Client: The target is a DUF3757 domain-containing protein from Legionella, possibly just one domain of it: MNNWRLVPGLFFIIFSTFVQAKLYTLACPKQINRTEHINNSQDNWETLPDIPNNFLNGVSFYSGHPKKGVSLRPNSIKKNMAKWTFSGKETIYIVCEYNQTGIKLAQPLAKKTSQCTVDYNPYLKTNDGFLPEKIQCTN
My starting minibinder is: MVLTEKEIEDFLSSEMKKRPDLTREVKESLLKIVFARKKAGLAVTAEKDEDGEPYLKVGNNRVDLSQ

This is the structural model for those sequences.
Amino acid sequence: MNNWRLVPGLFFIIFSTFVQAKLYTLACPKQINRTEHINNSQDNWETLPDIPNNFLNGVSFYSGHPKKGVSLRPNSIKKNMAKWTFSGKETIYIVCEYNQTGIKLAQPLAKKTSQCTVDYNPYLKTNDGFLPEKIQCTN
Amino acid sequence: MVLTEKEIEDFLSSEMKKRPDLTREVKESLLKIVFARKKAGLAVTAEKDEDGEPYLKVGNNRVDLSQ
Repeated sequence: MNNWRLVPGLFFIIFSTFVQAKLYTLACPKQINRTEHINNSQDNWETLPDIPNNFLNGVSFYSGHPKKGVSLRPNSIKKNMAKWTFSGKETIYIVCEYNQTGIKLAQPLAKKTSQCTVDYNPYLKTNDGFLPEKIQCTN
Repeated sequence: MVLTEKEIEDFLSSEMKKRPDLTREVKESLLKIVFARKKAGLAVTAEKDEDGEPYLKVGNNRVDLSQ
């Protein structure tokens, strides 16, 4: 009884790490609602009301906070889509821009976001391009 | 000249006859956007660009079917 040499099947445990880019969507609010007033009175002048609705007009991406950060140009433009690719070294902010107001909405993108695309409506023109409709990012 | 909803629809229908690549789905999508903005109080007017091409002005944006 000297045949103790059993060669059990070697289980090659292949450690596969799933590195999966995660697609997520963002939505700029399509409109914001605001009221305006003059902080100092203007004797003999009537204030005429304005339309309180401001409609989405643009989307930008910033490296760092928008007050101190740098607005990023898209890395590629195809027909009615623009794409940004990010280095991952700084927090990227998305900024939503609205007609007839200087008010903008901003938030940081999810950590490790590597790219975003914006799809535009080719039939709705703005002063600087086309109306944004869909925003998708990958982290 | 501020347009009614019917005049807006007629404008888009007329422009679509000139452009067979445009679908009814495109027209319906544009009408939803323009009508929502008109209901919010934005003026909608028919205008021409420097080349004489017609478009709808909707507040600070324009609907332009030429391309």
Where does it sit?

Consultant: On a site made mostly of loops. Binder helix 2 lies against target F55, Y123 and L124, while the binder's tail hydrogen-bonds to the backbone of Y123 and K125. All structures and binding outcomes here are computed, not measured.

Client: Say we put R37W and R62W into the binder. Gain, loss or no real change?

Consultant: A predicted loss. In helix 2, W37 keeps arginine's contact with target F55 and adds L124 and L131. In the tail, W62 keeps its backbone bond and leans on target K125 and T126. However, binder N61 loses hydrogen bonds and D64 its salt bridge, which may outweigh the added packing.

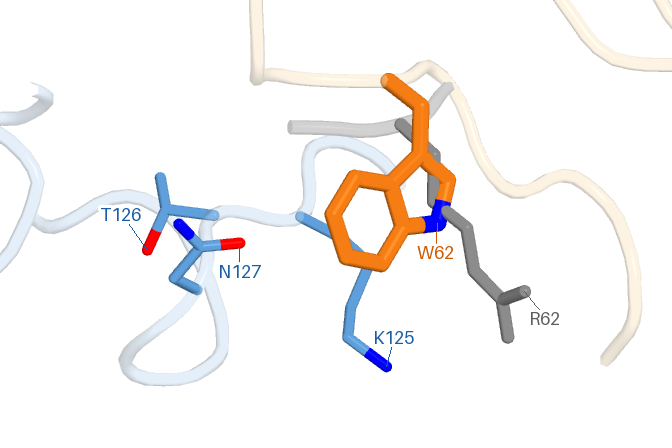
R62W near target K125, T126 and N127, with the old side chain gray, the new one orange and target residues blue. Throughout, dashed lines are the polar contacts of just the one model drawn; the text goes by what most predictions agree on, which may be fewer bonds.

Client: Evaluate R37F with D64F: better, worse or equivalent?

Consultant: Far worse in prediction, with no reliable placement on the target. The pair removes the arginine beside target F55 and the aspartate whose charge complements target K125. Either could be responsible.

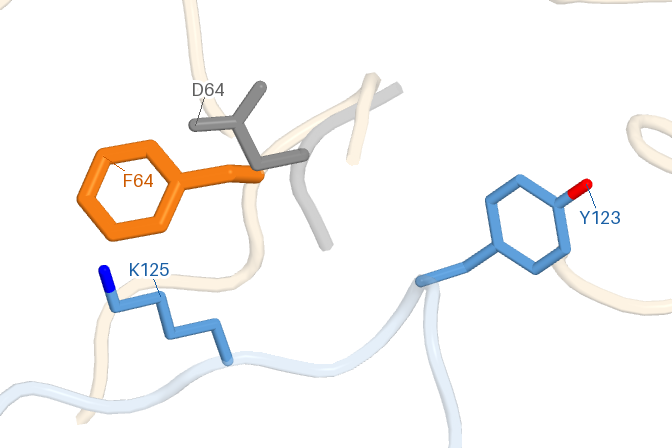
D64F beside target Y123 and K125.

Client: Tell me what L30I does to affinity.

Consultant: It lowers predicted affinity. This helix 2 leucine touches target Y123 and L124, but isoleucine keeps only Y123. Branching closer to the backbone probably shortens its reach in this pose.

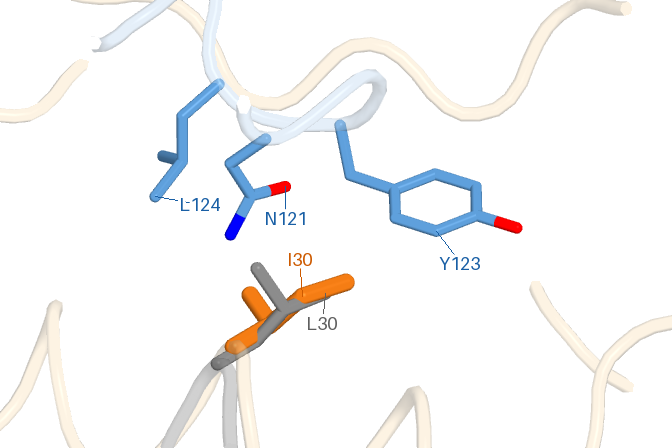
L30I with target N121, Y123 and L124.

Client: Does E5K impair binding?

Consultant: No, predicted binding stays about level. Neither side chain at this helix 1 position engages the target, so the reversed charge probably goes unfelt.

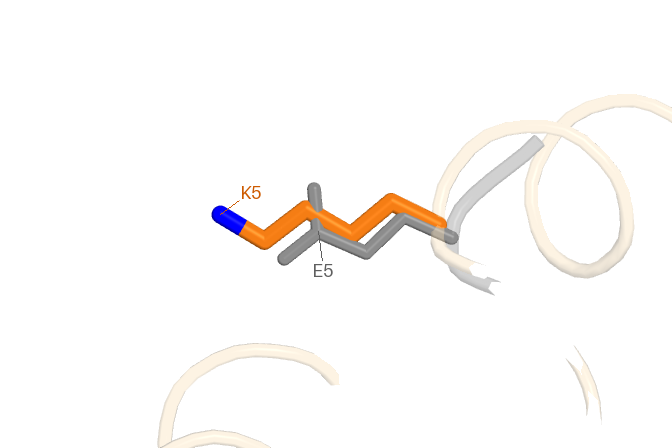
E5K, with no target residue close enough to draw.

Client: Would R37F with L65F disrupt binding?

Consultant: Yes, severely: the prediction finds no dependable complex. In the incumbent, still the starting design, R37 meets target F55 and the tail's L65 meets Y123. Aromatic rings might seem suitable partners for both, but each candidate containing R37F fares badly, though it is never tried alone.

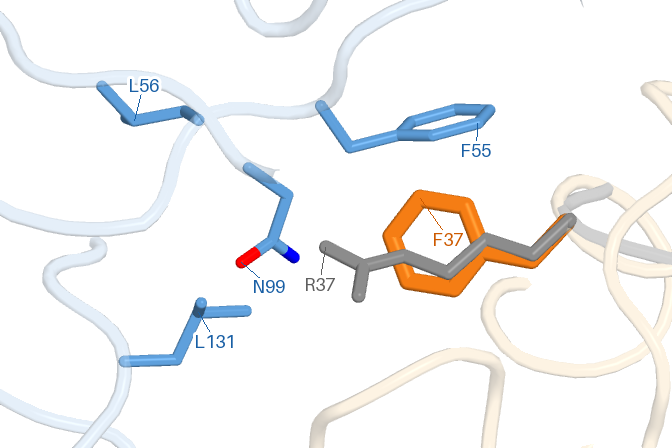
R37F laid onto the earlier pose, near target F55, L56, N99 and L131.

Client: Say we introduce A36E and R37K. Gain or loss?

Consultant: A large predicted loss, with placement again uncertain. A36 has no lasting target contact, while R37 rests against target F55. Lysine keeps the charge but lacks arginine's flat guanidinium group, which may matter, although the new glutamate could also be at fault.

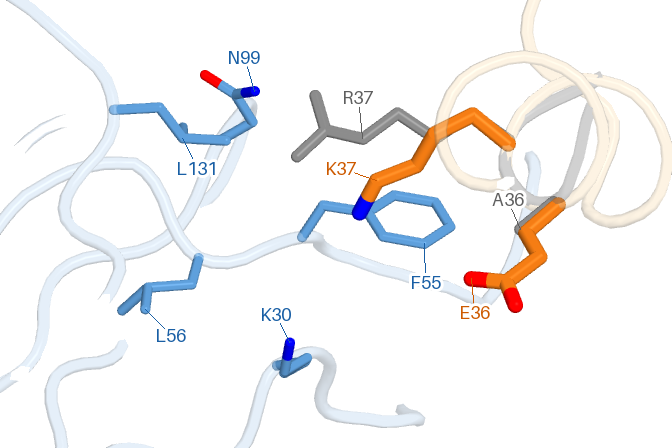
R37K and A36E laid onto the earlier pose, near target K30, F55, L56, N99 and L131.

Client: Evaluate N61S with V63E.

Consultant: A better binder in prediction, and the new incumbent. In the tail, S61 gives up hydrogen bonds to target N57, N99 and K125 and just grazes Q100, while E63 gives up valine's contact with L124.

The pose shifts. Binder R62 and D64 release the target backbone, and strand 2 now pairs with it through binder L56 and V58. Binder R19 reaches target Y123, V34 reaches L124, and R37 hydrogen-bonds to the backbone of target L56. Loosening the tail may allow a better arrangement, but neither change can take sole credit.

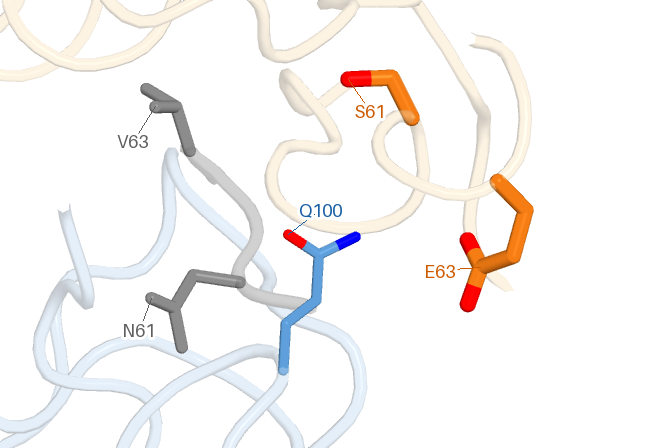
N61S and V63E near target Q100, with the old binder laid onto the new pose.

Client: Tell me what L56K in the binder does to affinity.

Consultant: It sharply lowers predicted affinity, leaving no trustworthy pose. This strand 2 leucine bonds through its backbone to target Y123 and K125. Lysine has the same backbone, so the strand probably also needs a fitting nonpolar side chain here.

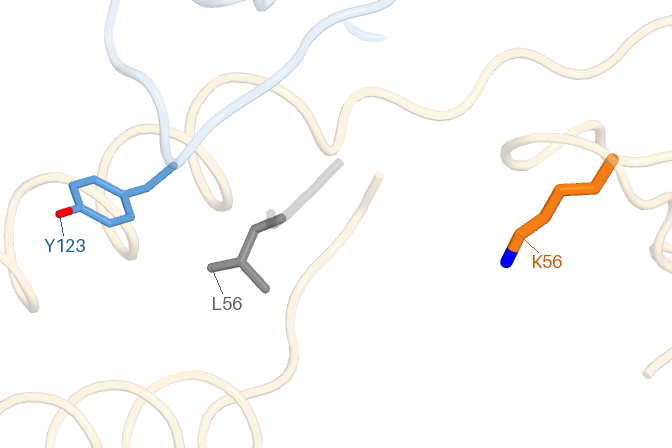
Binder L56K laid onto the earlier pose, beside target Y123.

Client: Does L22K with L56F impair binding?

Consultant: Yes, heavily in prediction, and no pose is convincing. The binder's loop residue L22 touches and hydrogen-bonds to target Y123, which binder L56 also holds. Charge at 22 or bulk at 56 could spoil that fit.

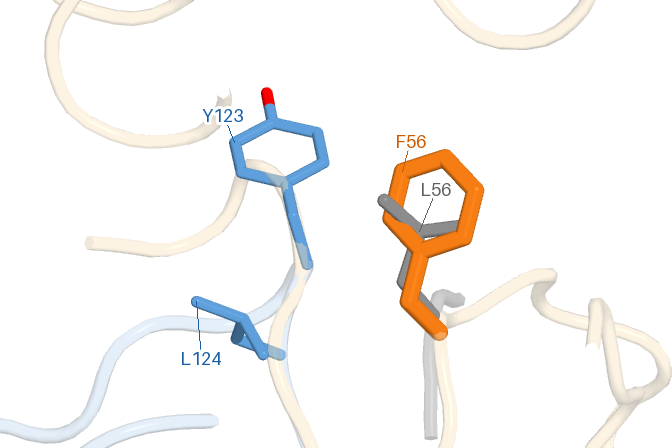
Binder L56F laid onto the earlier pose, beside target Y123 and L124.

Client: Would V58I disrupt binding?

Consultant: No, it enhances predicted binding and joins the incumbent. Both residues make the same strand 2 backbone bond to target K125, so contacts don't explain the gain. Isoleucine may fill space better while still favoring a strand.

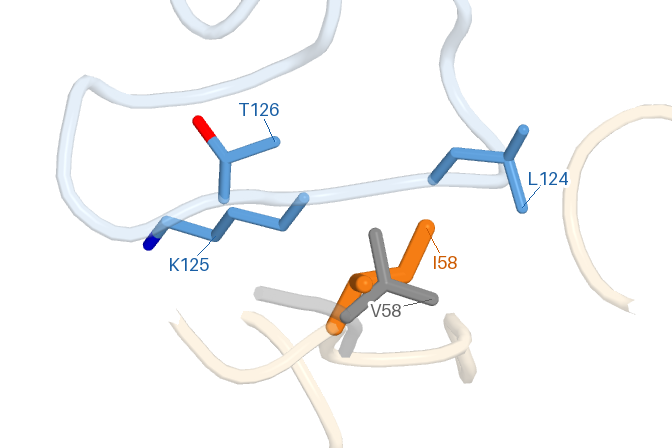
V58I with target L124, K125 and T126.

Client: Say we try L30I on this incumbent. Gain, loss or no real change?

Consultant: No real change is predicted, so leucine stays. In the shifted pose, isoleucine retains both target Y123 and L124, which may be why it is now tolerated.

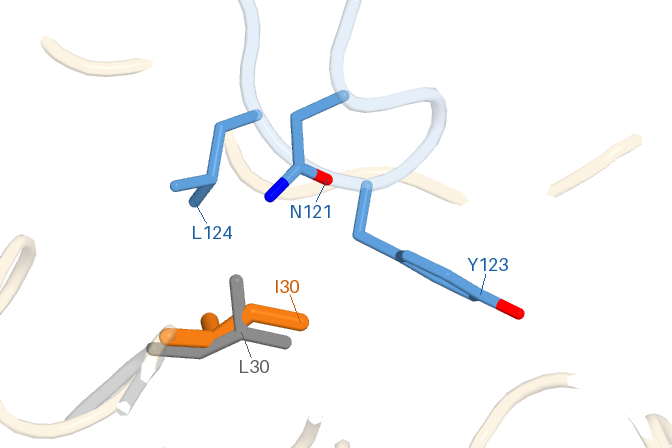
L30I near target N121, Y123 and L124.

Client: Evaluate R19H with A40M.

Consultant: Equivalent in prediction. In its loop, H19 drops arginine's contact with target Y123. In helix 2, M40 keeps target N53 and F55 and extends to I51. The effects may cancel, or both may be small.

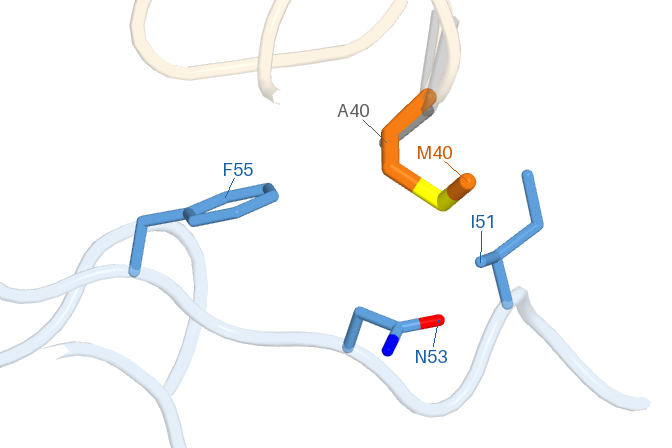
A40M with target I51, N53 and F55.

Client: Tell me what D21P with V34A does to affinity.

Consultant: It lowers predicted affinity. The loop's D21 only brushes target Y123, and proline loses that. In helix 2, alanine loses valine's contact with target L124. Thinner hydrophobic cover is a plausible cause, though proline may also strain the loop.

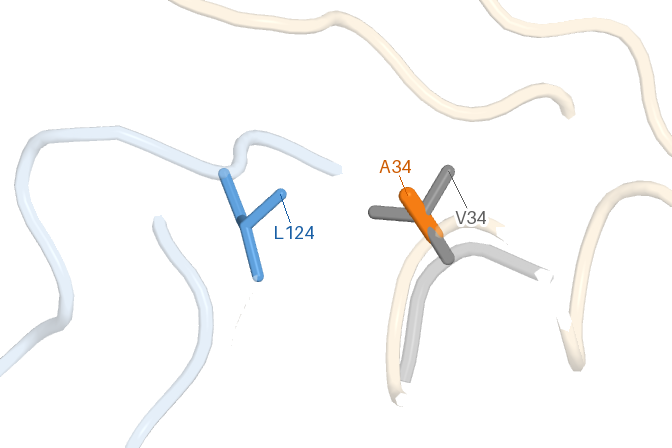
V34A beside target L124.

Client: Does L30T with L42S impair binding?

Consultant: No, predicted binding is roughly intact. T30 keeps target L124 and trades Y123 for a hydrogen bond to N121, while S42, in a loop, lets go of F55. Binder I58 gains contact with L124, and N60 loses contacts with target N57, N99 and N127. These exchanges seem to balance, and the incumbent stays.

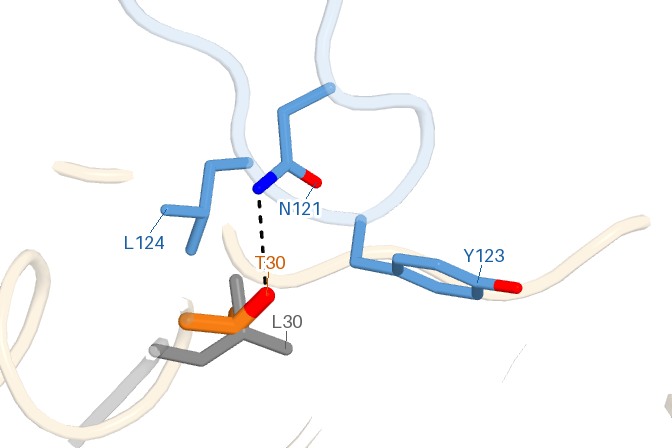
L30T with target N121, Y123 and L124.

Client: Would E53R with K57E disrupt binding?

Consultant: No, it looks undisturbed in prediction. On strand 2, R53 replaces a faint contact with target K79 by a nearby like charge. E57 only skims target K125, where lysine lies along K125 and T126. Neither original charge appears essential.

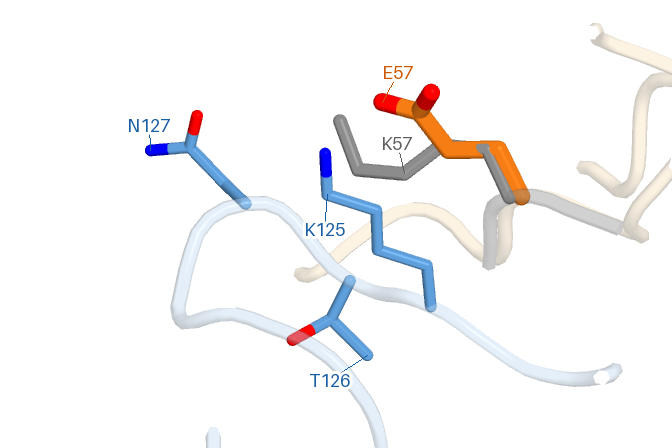
Binder K57E near target K125, T126 and N127.

Client: Say we make K57R and I58Q. Gain or loss?

Consultant: A large predicted loss. Binder R57 sits only loosely against target K125, T126 and N127. Q58 keeps its backbone bond and adds a hydrogen bond to target N57, but binder I33 and L56 both lose target L124. Since position 57 tolerates glutamate in the previous pair, I suspect the polar glutamine unsettles this hydrophobic cluster.

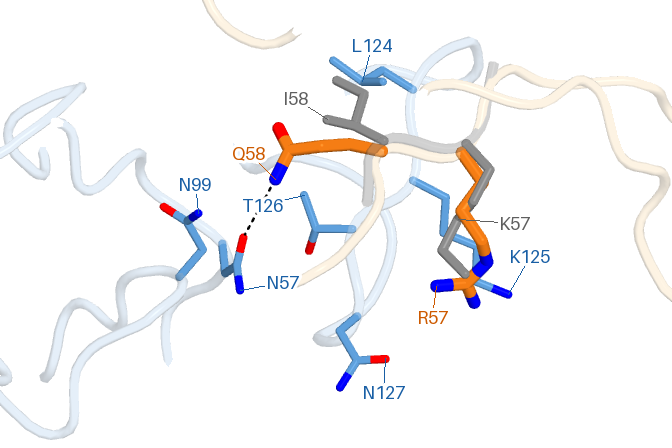
Binder I58Q and K57R near target N57, N99, L124, K125, T126 and N127.

Client: Evaluate M1G with L65Q.

Consultant: A better binder in prediction, and both changes are kept. These positions, near opposite ends of the chain, have no persistent target contact before or after. Binder R62 gains a backbone hydrogen bond to target Q100, so any benefit is probably indirect.

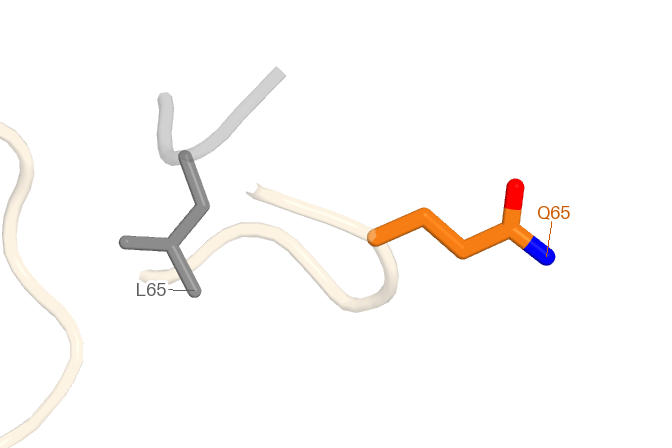
L65Q, with the old binder laid onto the new pose and no target residue close enough to draw.

Client: Which design comes out best overall?

Consultant: The one carrying M1G, V58I, N61S, V63E and L65Q. Its predicted binding is far better than the start's, and its interface is modelled with confidence: GVLTEKEIEDFLSSEMKKRPDLTREVKESLLKIVFARKKAGLAVTAEKDEDGEPYLKIGNSREDQSQ

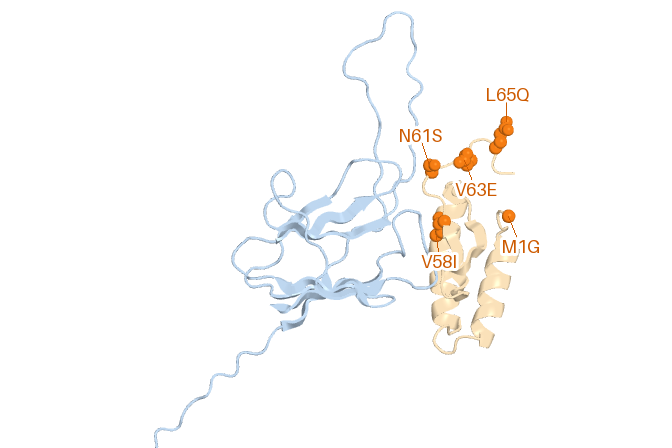
The final complex, with the target pale blue, the binder pale orange and the changed side chains as orange spheres.

Client: What does this target want from a binder?

Consultant: The predictions favor a strand paired with the backbone of target Y123 and K125, with leucine at binder 56 and isoleucine at 58. They favor hydrophobic cover for Y123 and L124, supplied by binder L22, L30, I33, V34 and Y55, although position 30 has some latitude.

Binder R37 is worth keeping: it lies against target F55 and L131 and hydrogen-bonds to target L56 and N57, and every candidate replacing it fares worse, always alongside another change. At the polar rim, binder N60 bonds to target N57, N99 and D128, and R62 forms a salt bridge with D50. The tail does better with serine at 61 and glutamate at 63 together than with the residues that grip the target in the starting pose.

Avoid lysine at binder 56, and be wary of bulk there, a polar residue at 58 or a smaller one at 34. Extra contacts alone do not guarantee better predicted binding.